The target is a bacterial DUF2203 family protein, or possibly one domain of it.

Target sequence: MNPGATGEATLARQRFHKLFSAEEANQLLPRLQILIRELQVQANALRERIRELARADERLRGLDLPEVLERYPELAPLAARMSELAAEIESTGGLLKDIDLGLVDFPFEIGETGDGEVEIGFLCWQYGEPNIVAWHPLGDGFAGRRPLPGASKVYLN

Starting nanobody, numbered sequentially along the chain: QVQLQESGGGLVQAGGSLRLSCAASGNTYNINAMGWYRQAPGKERELVASIISLGWTAYADSVKGRFTISRDNAKNTVYLQMNSLKPEDTAVYYCAAAEGFAKWLLFGKEKSYDYWGQGTQVTVSS

The predicted pose of the binder on its target:
């Protein structure tokens, strides 16, 4: 028995409140499409406002985003809306990985190891995909995603 | 629940280079922002560079063109490549990380980060 492998699976299970089936995750996608679209709109609006302000205040280019928001509280409604959308996405149990690419991961059970431990991976979805067709292991990201057996893209809209 | 460990600090002559690393361990999967801060003796801690999944990097004016932040998601590690080092870059360099987007967007600069490393000393001799 490999103690490191057993310990990693146990720690991964402790990290996640919910494990998904593909069916459960797919049921969330209509809602997530809406939330991700709105989040991207708000993020782009925030970027535009900061770019406009930076023409008159070059110091903004050196500031972290929270520092920019402290300096220009008039941006607070955009930041608050983004925070609300992120919290709503995160409340599904999905893990928001990239706003611009629209990436959401869903923890799921790959299978059991030979000693009965649960092996965890991530169902991997990108905004615009009609259903989940890929997954990746715990050390990988979107670039390392692999086809989910038996799944194919189904474009109904 | 996340631990950050800096490495790569040390003594270097002016004009030299160093690469700082910050390895994150523990429950790191939902870390969406990482950054480097530094503090020289008698001065307040200041942002050096940050990187987030929003596609955003930021650099202090004093380091632009010389320092580059990057992230290796597979290793849960962030790097700060420091080139053309100057004596005024001498400081303790701290790694910082934030979990999720919701809370990170609402707080001030240092309060935006949930986790901090112990720091690594960088000394640039003239």
């Amino acid at each position: 028995m490999n103690p490191g492998a057993t310990g990693e699976a146990t720690l991964a299970r402790q990290r996640f409140h919910k494990l998904f089936s593909a069916e459960e995750a797919n049921q969330l996608l209509p809602r997530l499409q809406i939330l991700i679209r709105e989040l991207q709109v708000q993020a782009n609006a925030l970027r535009e406002r900061i770019r406009e302000l930076a023409r008159a205040d070059e110091r903004l280019r050196g500031l972290d985003l929270p520092e920019v928001l402290e300096r220009y509280p008039e941006l607070a409604p955009l930041a608050a809306r983004m925070s609300e959308l992120a919290a709503e996405i995160e409340s599904t149990g999905g893990l928001l990985k990239d706003i611009d690419l629209g990436l959401v991961d869903f923890p799921f059970e790959i299978g059991e190891t030979g000693d009965g431990e649960v092996e965890i991976g991530f169902l991997c979805w990108q905004y615009g995909e009609p259903n989940i067709v890929a997954w990746h292991p715990l050390g990988d990201g979107f670039a390392g995603r692999r086809p989910l057996p038996g799944a194919s893209k189904v474009y109904l809209n | 629940q996340v631990q950050l460990q800096e490495s790569g600090g040390g003594l270097v002559q002016a004009g030299g280079s160093l690469r700082l690393s910050c390895a994150a361990s523990g429950n790191t999967y939902n870390i969406n922002a990482m950054g480097w801060y530094r503090q020289a003796p008698g001065k307040e801690r200041e942002l050096v560079a940050s990187i987030i999944s929003l596609g955003w990097t930021a650099y202090a004016d004093s380091v632009k063109g010389r320092f580059t932040i990057s992230r290796d998601n597979a290793k849960n590690t962030v790097y700060l490549q420091m080139n053309s080092l100057k004596p005024e870059d001498t400081a303790v360099y701290y790694c910082a990380a934030a979990e999720g987007f919701a809370k990170w967007l609402l707080f001030g600069k240092e309060k935006s980060y949930d986790y901090w490393g112990q720091g690594t000393q960088v000394t640039v001799s003239s």

All structures and effects on binding described here come from computer models, and none has been tested by experiment.

The first mutant combines N32F, Y59S and L106T in the binder, and predicted binding is greatly improved. In CDR2, Y59 only grazes the target, whereas the small, polar S59 makes side-chain and backbone hydrogen bonds to target D64. Position 32 has no steady contact before or after, and T106 gives up the leucine's packing on target S83. The binder also shifts: its T57 forms a backbone hydrogen bond with target L65, its E99 a salt bridge with target R15, and its F101 packs on target M82. The serine plausibly helps this new fit, though its share cannot be separated. This mutant becomes the working design, the basis for further changes and comparisons.

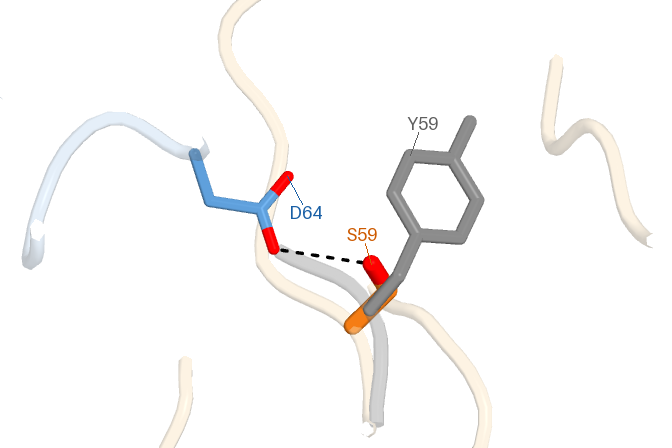
Y59S beside target D64, with the old binder laid onto the new pose; the old side chain is gray, the new one orange and target residues blue. Throughout, dashed lines are the polar contacts of just the one model drawn; only those that persist from model to model count as bonds in the text.

Reverting two positions with F32N and S59Y while adding F101Y is strongly disfavored by the calculation. No reliable binding pose emerges, so only the earlier contacts can guide interpretation. The reversion removes the serine that bonds to target D64. In CDR3, F101 lies against target M82, A86, L96 and I99, a nonpolar patch that may accommodate a tyrosine hydroxyl poorly. The working design is kept.

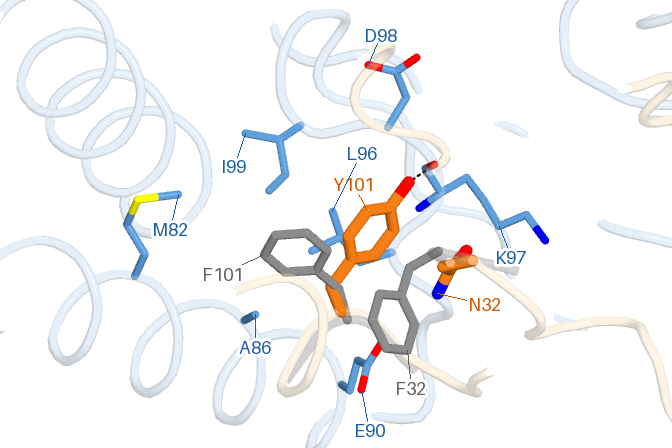
F101Y and F32N, shown with target residues including M82, A86, L96 and I99.

With Y29F, G100R and L105V, computed binding goes down sharply, and the model cannot place the binder with confidence. In the working design, Y29 of CDR1 rests on target F122 and L138, L105 packs on target A79, and G100 just brushes target E90. Arginine might seem a natural partner for that glutamate, but the loop may need glycine's small size or flexibility.

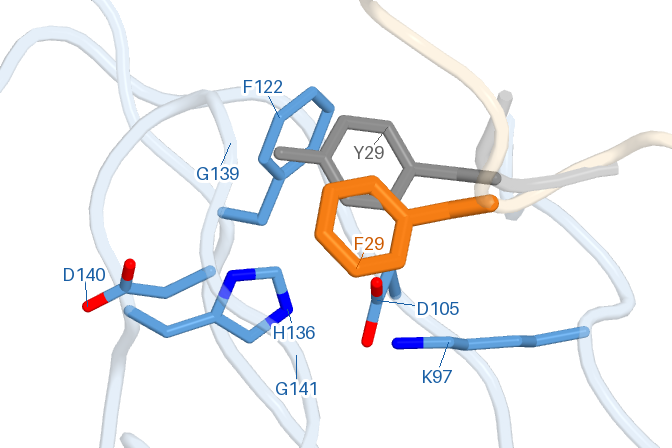
Y29F laid onto the earlier design's pose, near target K97, D105, F122 and H136.

The replacements Y29E, W104S and F107V are predicted to be highly deleterious, leaving the pose uncertain. Binder W104 normally spans target L46, L65, A79, M82 and S83 and hydrogen-bonds to S83, while binder F107 also covers target L65. Serine and valine would leave much of this hydrophobic surface bare, and glutamate at 29 would bring a negative charge near target D105.

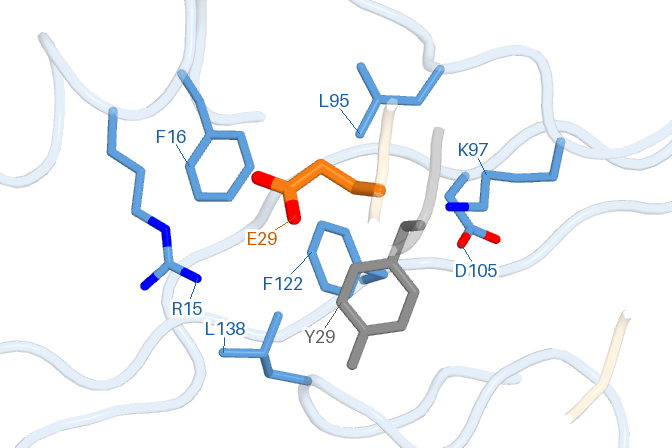
Y29E among target L95, K97, D105, F122 and L138.

A mutant carrying Y29N, K111E and D114Q is favored by the calculation. N29 gives up the tyrosine's contact with target L138 but keeps F122, adds L95 and hydrogen-bonds to D105. Its binder neighbor N30 now packs on target L95 too. A compact, neutral amide can donate a hydrogen bond to aspartate, which phenylalanine and glutamate ordinarily cannot. Positions 111 and 114 make no steady contact in either form, so N29 is the likeliest contributor, although it is not tested alone. All three replacements enter the working design.

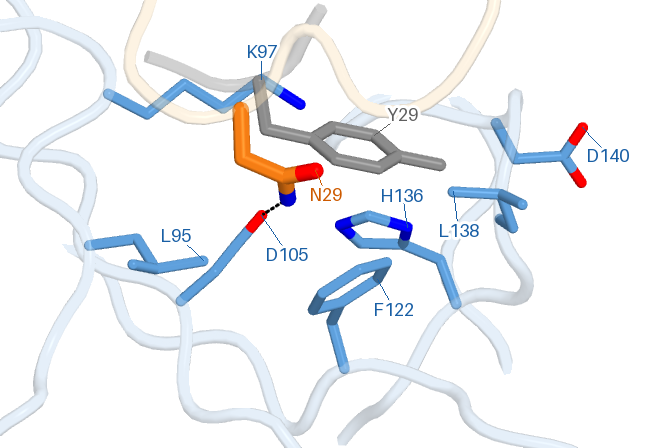
Y29N with target L95, D105, F122 and L138.

Predicted binding is much reduced by G100W, F101M and Y115F, and no dependable pose is found. Tryptophan puts great bulk where the binder had no side chain. Next door, methionine replaces the flat ring lying on target M82, A86 and I99 with a flexible chain. Y115 only skims target R15, so its contacts offer little explanation.

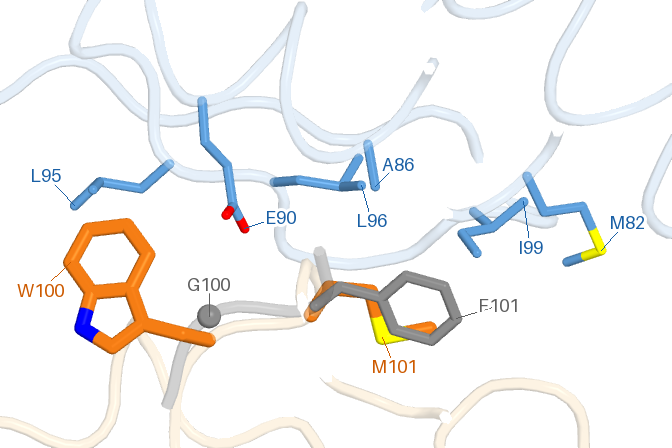
F101M and G100W near target M82, A86, E90 and I99.

When F101M is instead combined with A58F and L105M, computed binding again falls steeply, with no settled pose. Binder A58 sits against target P66 and binder L105 against target A79, where a larger or longer side chain may not fit. The recurrence of F101M suggests that hydrophobicity alone is insufficient at 101, but its companions could also be responsible.

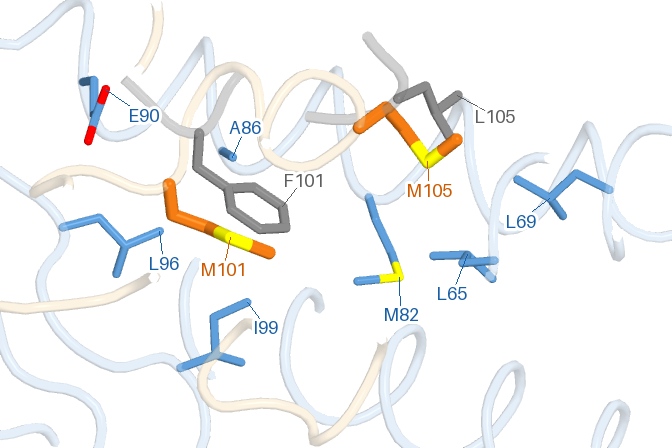
F101M and L105M with target L65, M82, A86 and I99.

The pair N27Q and Y115F is predicted to be beneficial. In CDR1, N27 packs on target F16 and L138. Glutamine, one methylene longer, keeps these contacts and also reaches target R15, packing against it and forming a hydrogen bond. F115 grazes that arginine just as the tyrosine did, so the extra reach at 27 is the more evident explanation. Both replacements are carried into the working design.

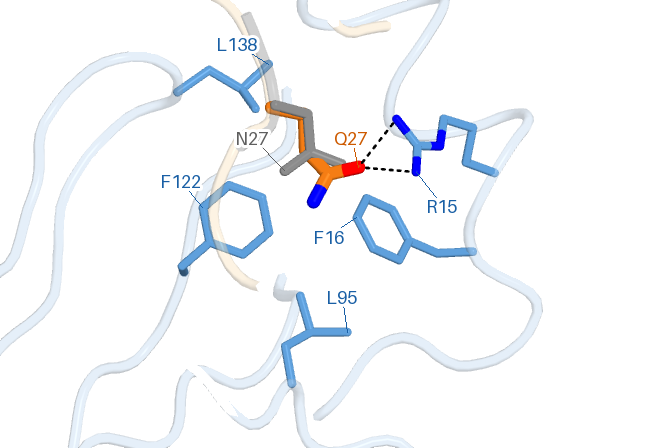
N27Q beside target R15, F16 and L138.

The calculation strongly disfavors L54E with F115P and yields no trustworthy pose. Binder L54 hydrogen-bonds to target R47 through its backbone and packs on target I99. Glutamate could in principle pair with the arginine, but it would put a charge against the isoleucine and near target D100. Proline at 115 may separately distort the base of CDR3.

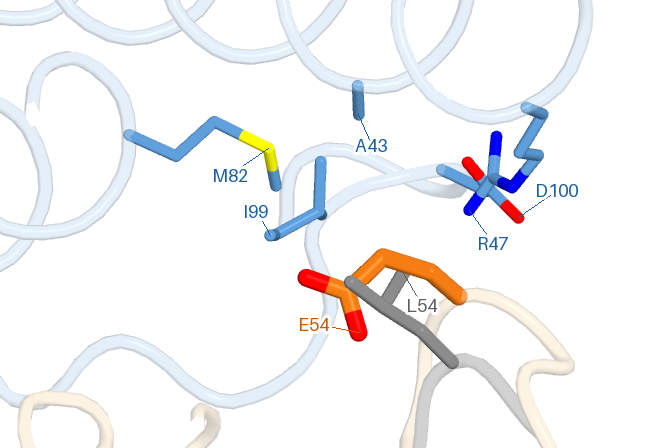
L54E near target R47, I99 and D100.

For G26R, N29M and F115W, predicted binding is reduced. R26 gains a hydrogen bond to the backbone of target G139, which the glycine hardly touched, and W115 remains marginal at target R15. However, M29 packs on R15 in place of target L95 and F122, and the hydrogen bond to target D105 disappears. Binder Q27 also loses its bond to R15. The new contact apparently fails to repay the disrupted CDR1 network, and the working design stands.

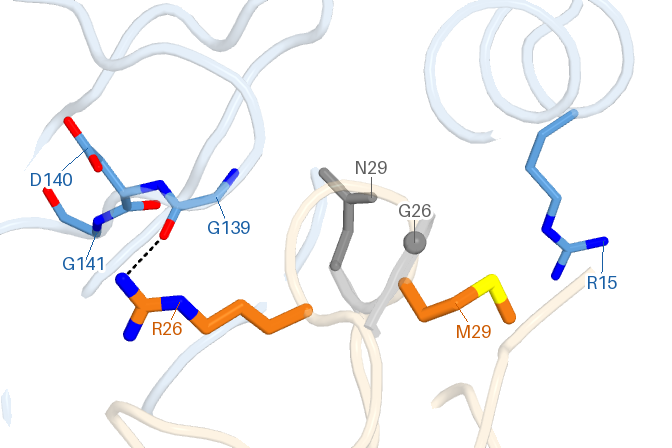
N29M and G26R with target R15 and G139, the old binder laid onto the new pose.

Introducing Q27N, L54V and W104Y sends computed binding far down, and the binder's placement becomes unreliable. Each replacement is conservative, yet each shrinks a contacting side chain. Asparagine did not bond to target R15 earlier, valine may fall short of target I99, and tyrosine is unlikely to reproduce the tryptophan's broad packing and its bond to target S83.

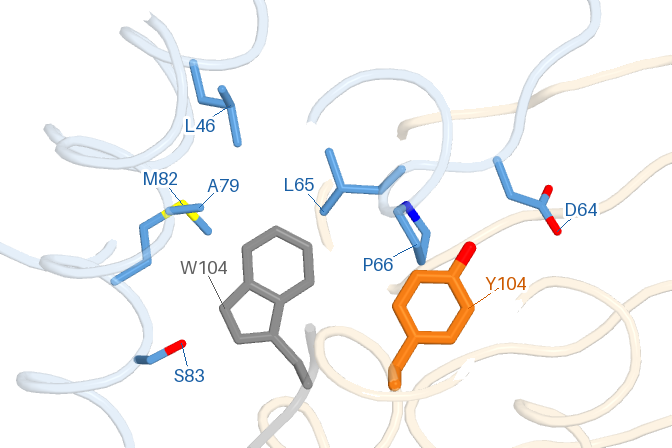
W104Y among target L46, L65, A79, M82 and S83.

Together, N30V and F101N are predicted to be very deleterious, with no convincing pose. Binder N30 lies on target L95, and branched valine could alter the loop's shape there. Asparagine at 101 offers a small polar group to the greasy patch of target M82, A86, L96 and I99, which probably suits phenylalanine much better.

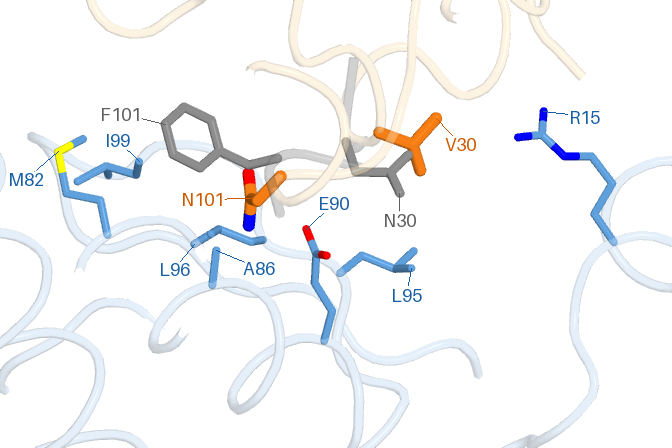
F101N and N30V laid onto the earlier design's pose, with target M82, L95, L96 and I99.

Predicted binding is greatly reduced with G26D, G100R and A102P, and the pose is unresolved. Binder A102 packs on target A86 and A87, and its backbone hydrogen-bonds to target S83 and E90. Proline lacks a backbone NH and restricts the loop, so it could upset this arrangement. The glycines at 26 and 100 make only glancing contacts, and any cost of replacing them may be conformational.

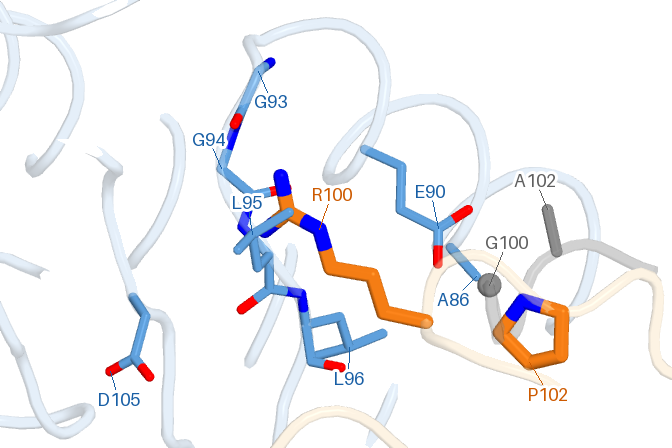
A102P and G100R laid onto the earlier design's pose, near target A86, E90 and L95.

The mutant with N30T, L54V and S59L is heavily disfavored by the calculation, which finds no clear pose. Leucine at 59 cannot supply serine's side-chain hydrogen bond to target D64. The other replacements put branching close to the backbone at the binder's contacts with target L95 and I99, possibly spoiling the fit.

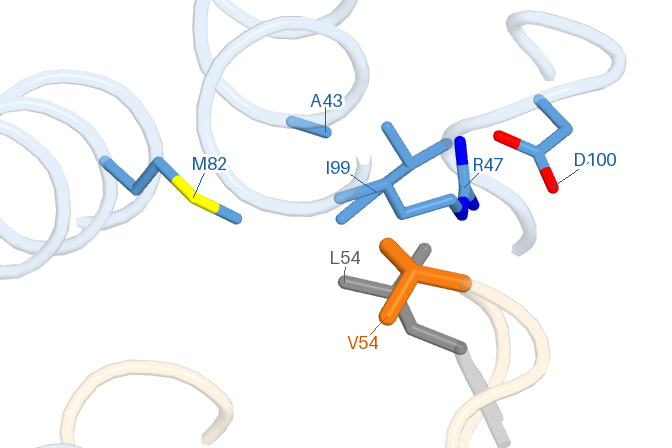
L54V with target A43, R47 and I99.

Computed binding drops a long way with G100A and F107I, again without a credible pose. Isoleucine stays hydrophobic but lacks the flat face that F107 lays on target L65 and P66. Alanine adds only a methyl group at 100, so if this replacement is responsible, the loop has very little tolerance there.

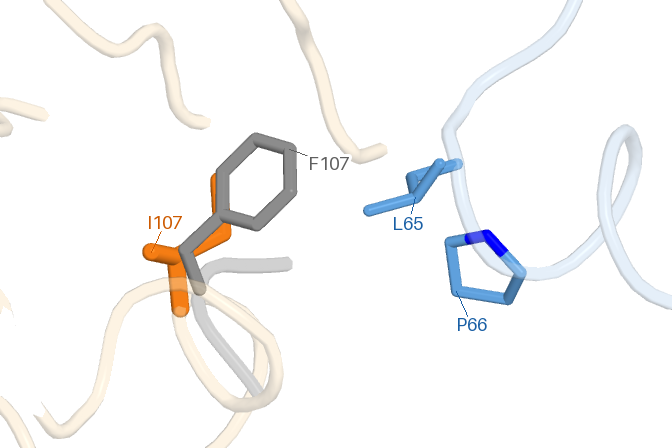
F107I beside target L65 and P66.

Combining G26M, E99M and G100Y is predicted to be strongly deleterious. M26 packs on target F122 and Y100 on target E90, where the glycines made little contact. But M99 cannot keep the salt bridge to target R15, the binder shifts, and its N29 loses target L95, F122 and D105. The added packing seems a poor trade for those interactions.

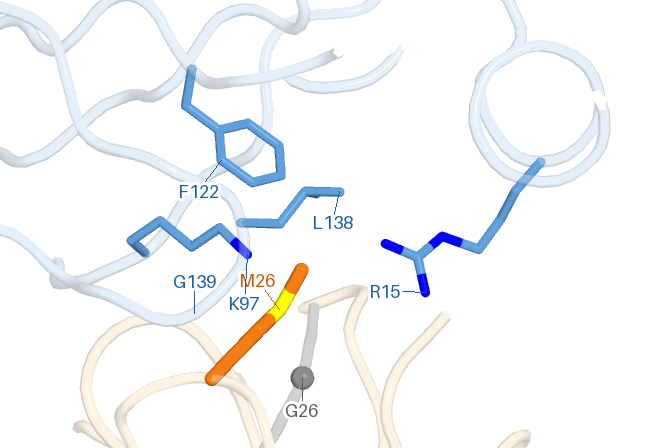
G26M with target R15, F122, L138 and G139.

The best design overall carries N27Q, Y29N, N32F, Y59S, L106T, K111E, D114Q and Y115F. Its predicted binding is greatly improved over the starting nanobody, and its interface is modeled with confidence.

Final sequence: QVQLQESGGGLVQAGGSLRLSCAASGQTNNIFAMGWYRQAPGKERELVASIISLGWTASADSVKGRFTISRDNAKNTVYLQMNSLKPEDTAVYYCAAAEGFAKWLTFGKEESYQFWGQGTQVTVSS

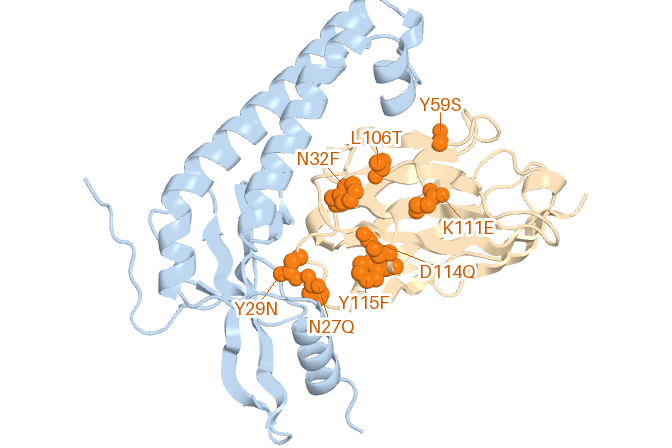
The whole final complex, with the target pale blue, the binder pale orange and side chains that differ from the start as orange spheres.

For this target, the predictions favor a hydrophobic core of contacts bordered by well-placed polar groups. Binder F101, W104 and F107 lay aromatic faces on the surface around target L65, M82 and I99, supported by W56 and the aliphatic L54 and L105. Small A102 lets the binder backbone bond to target S83 and E90. On one side, small hydroxyl-bearing residues at binder 57 and 59 engage target D64, while framework K64 forms salt bridges with target D64 and E67. On the other, the models favor a short amide at binder 29 for target D105, N30 against target L95, and a longer amide at 27 and an acid at 99 for target R15.

The calculations argue against shrinking or reshaping the aromatic anchors, putting charge at 54, bulk at 59 or proline at 102, and trading polar bonds for extra packing. Every mutant replacing G100 is also disfavored, despite how little it touches the target. Because replacements always come in groups, these preferences remain inferences, best supported where the same pattern recurs.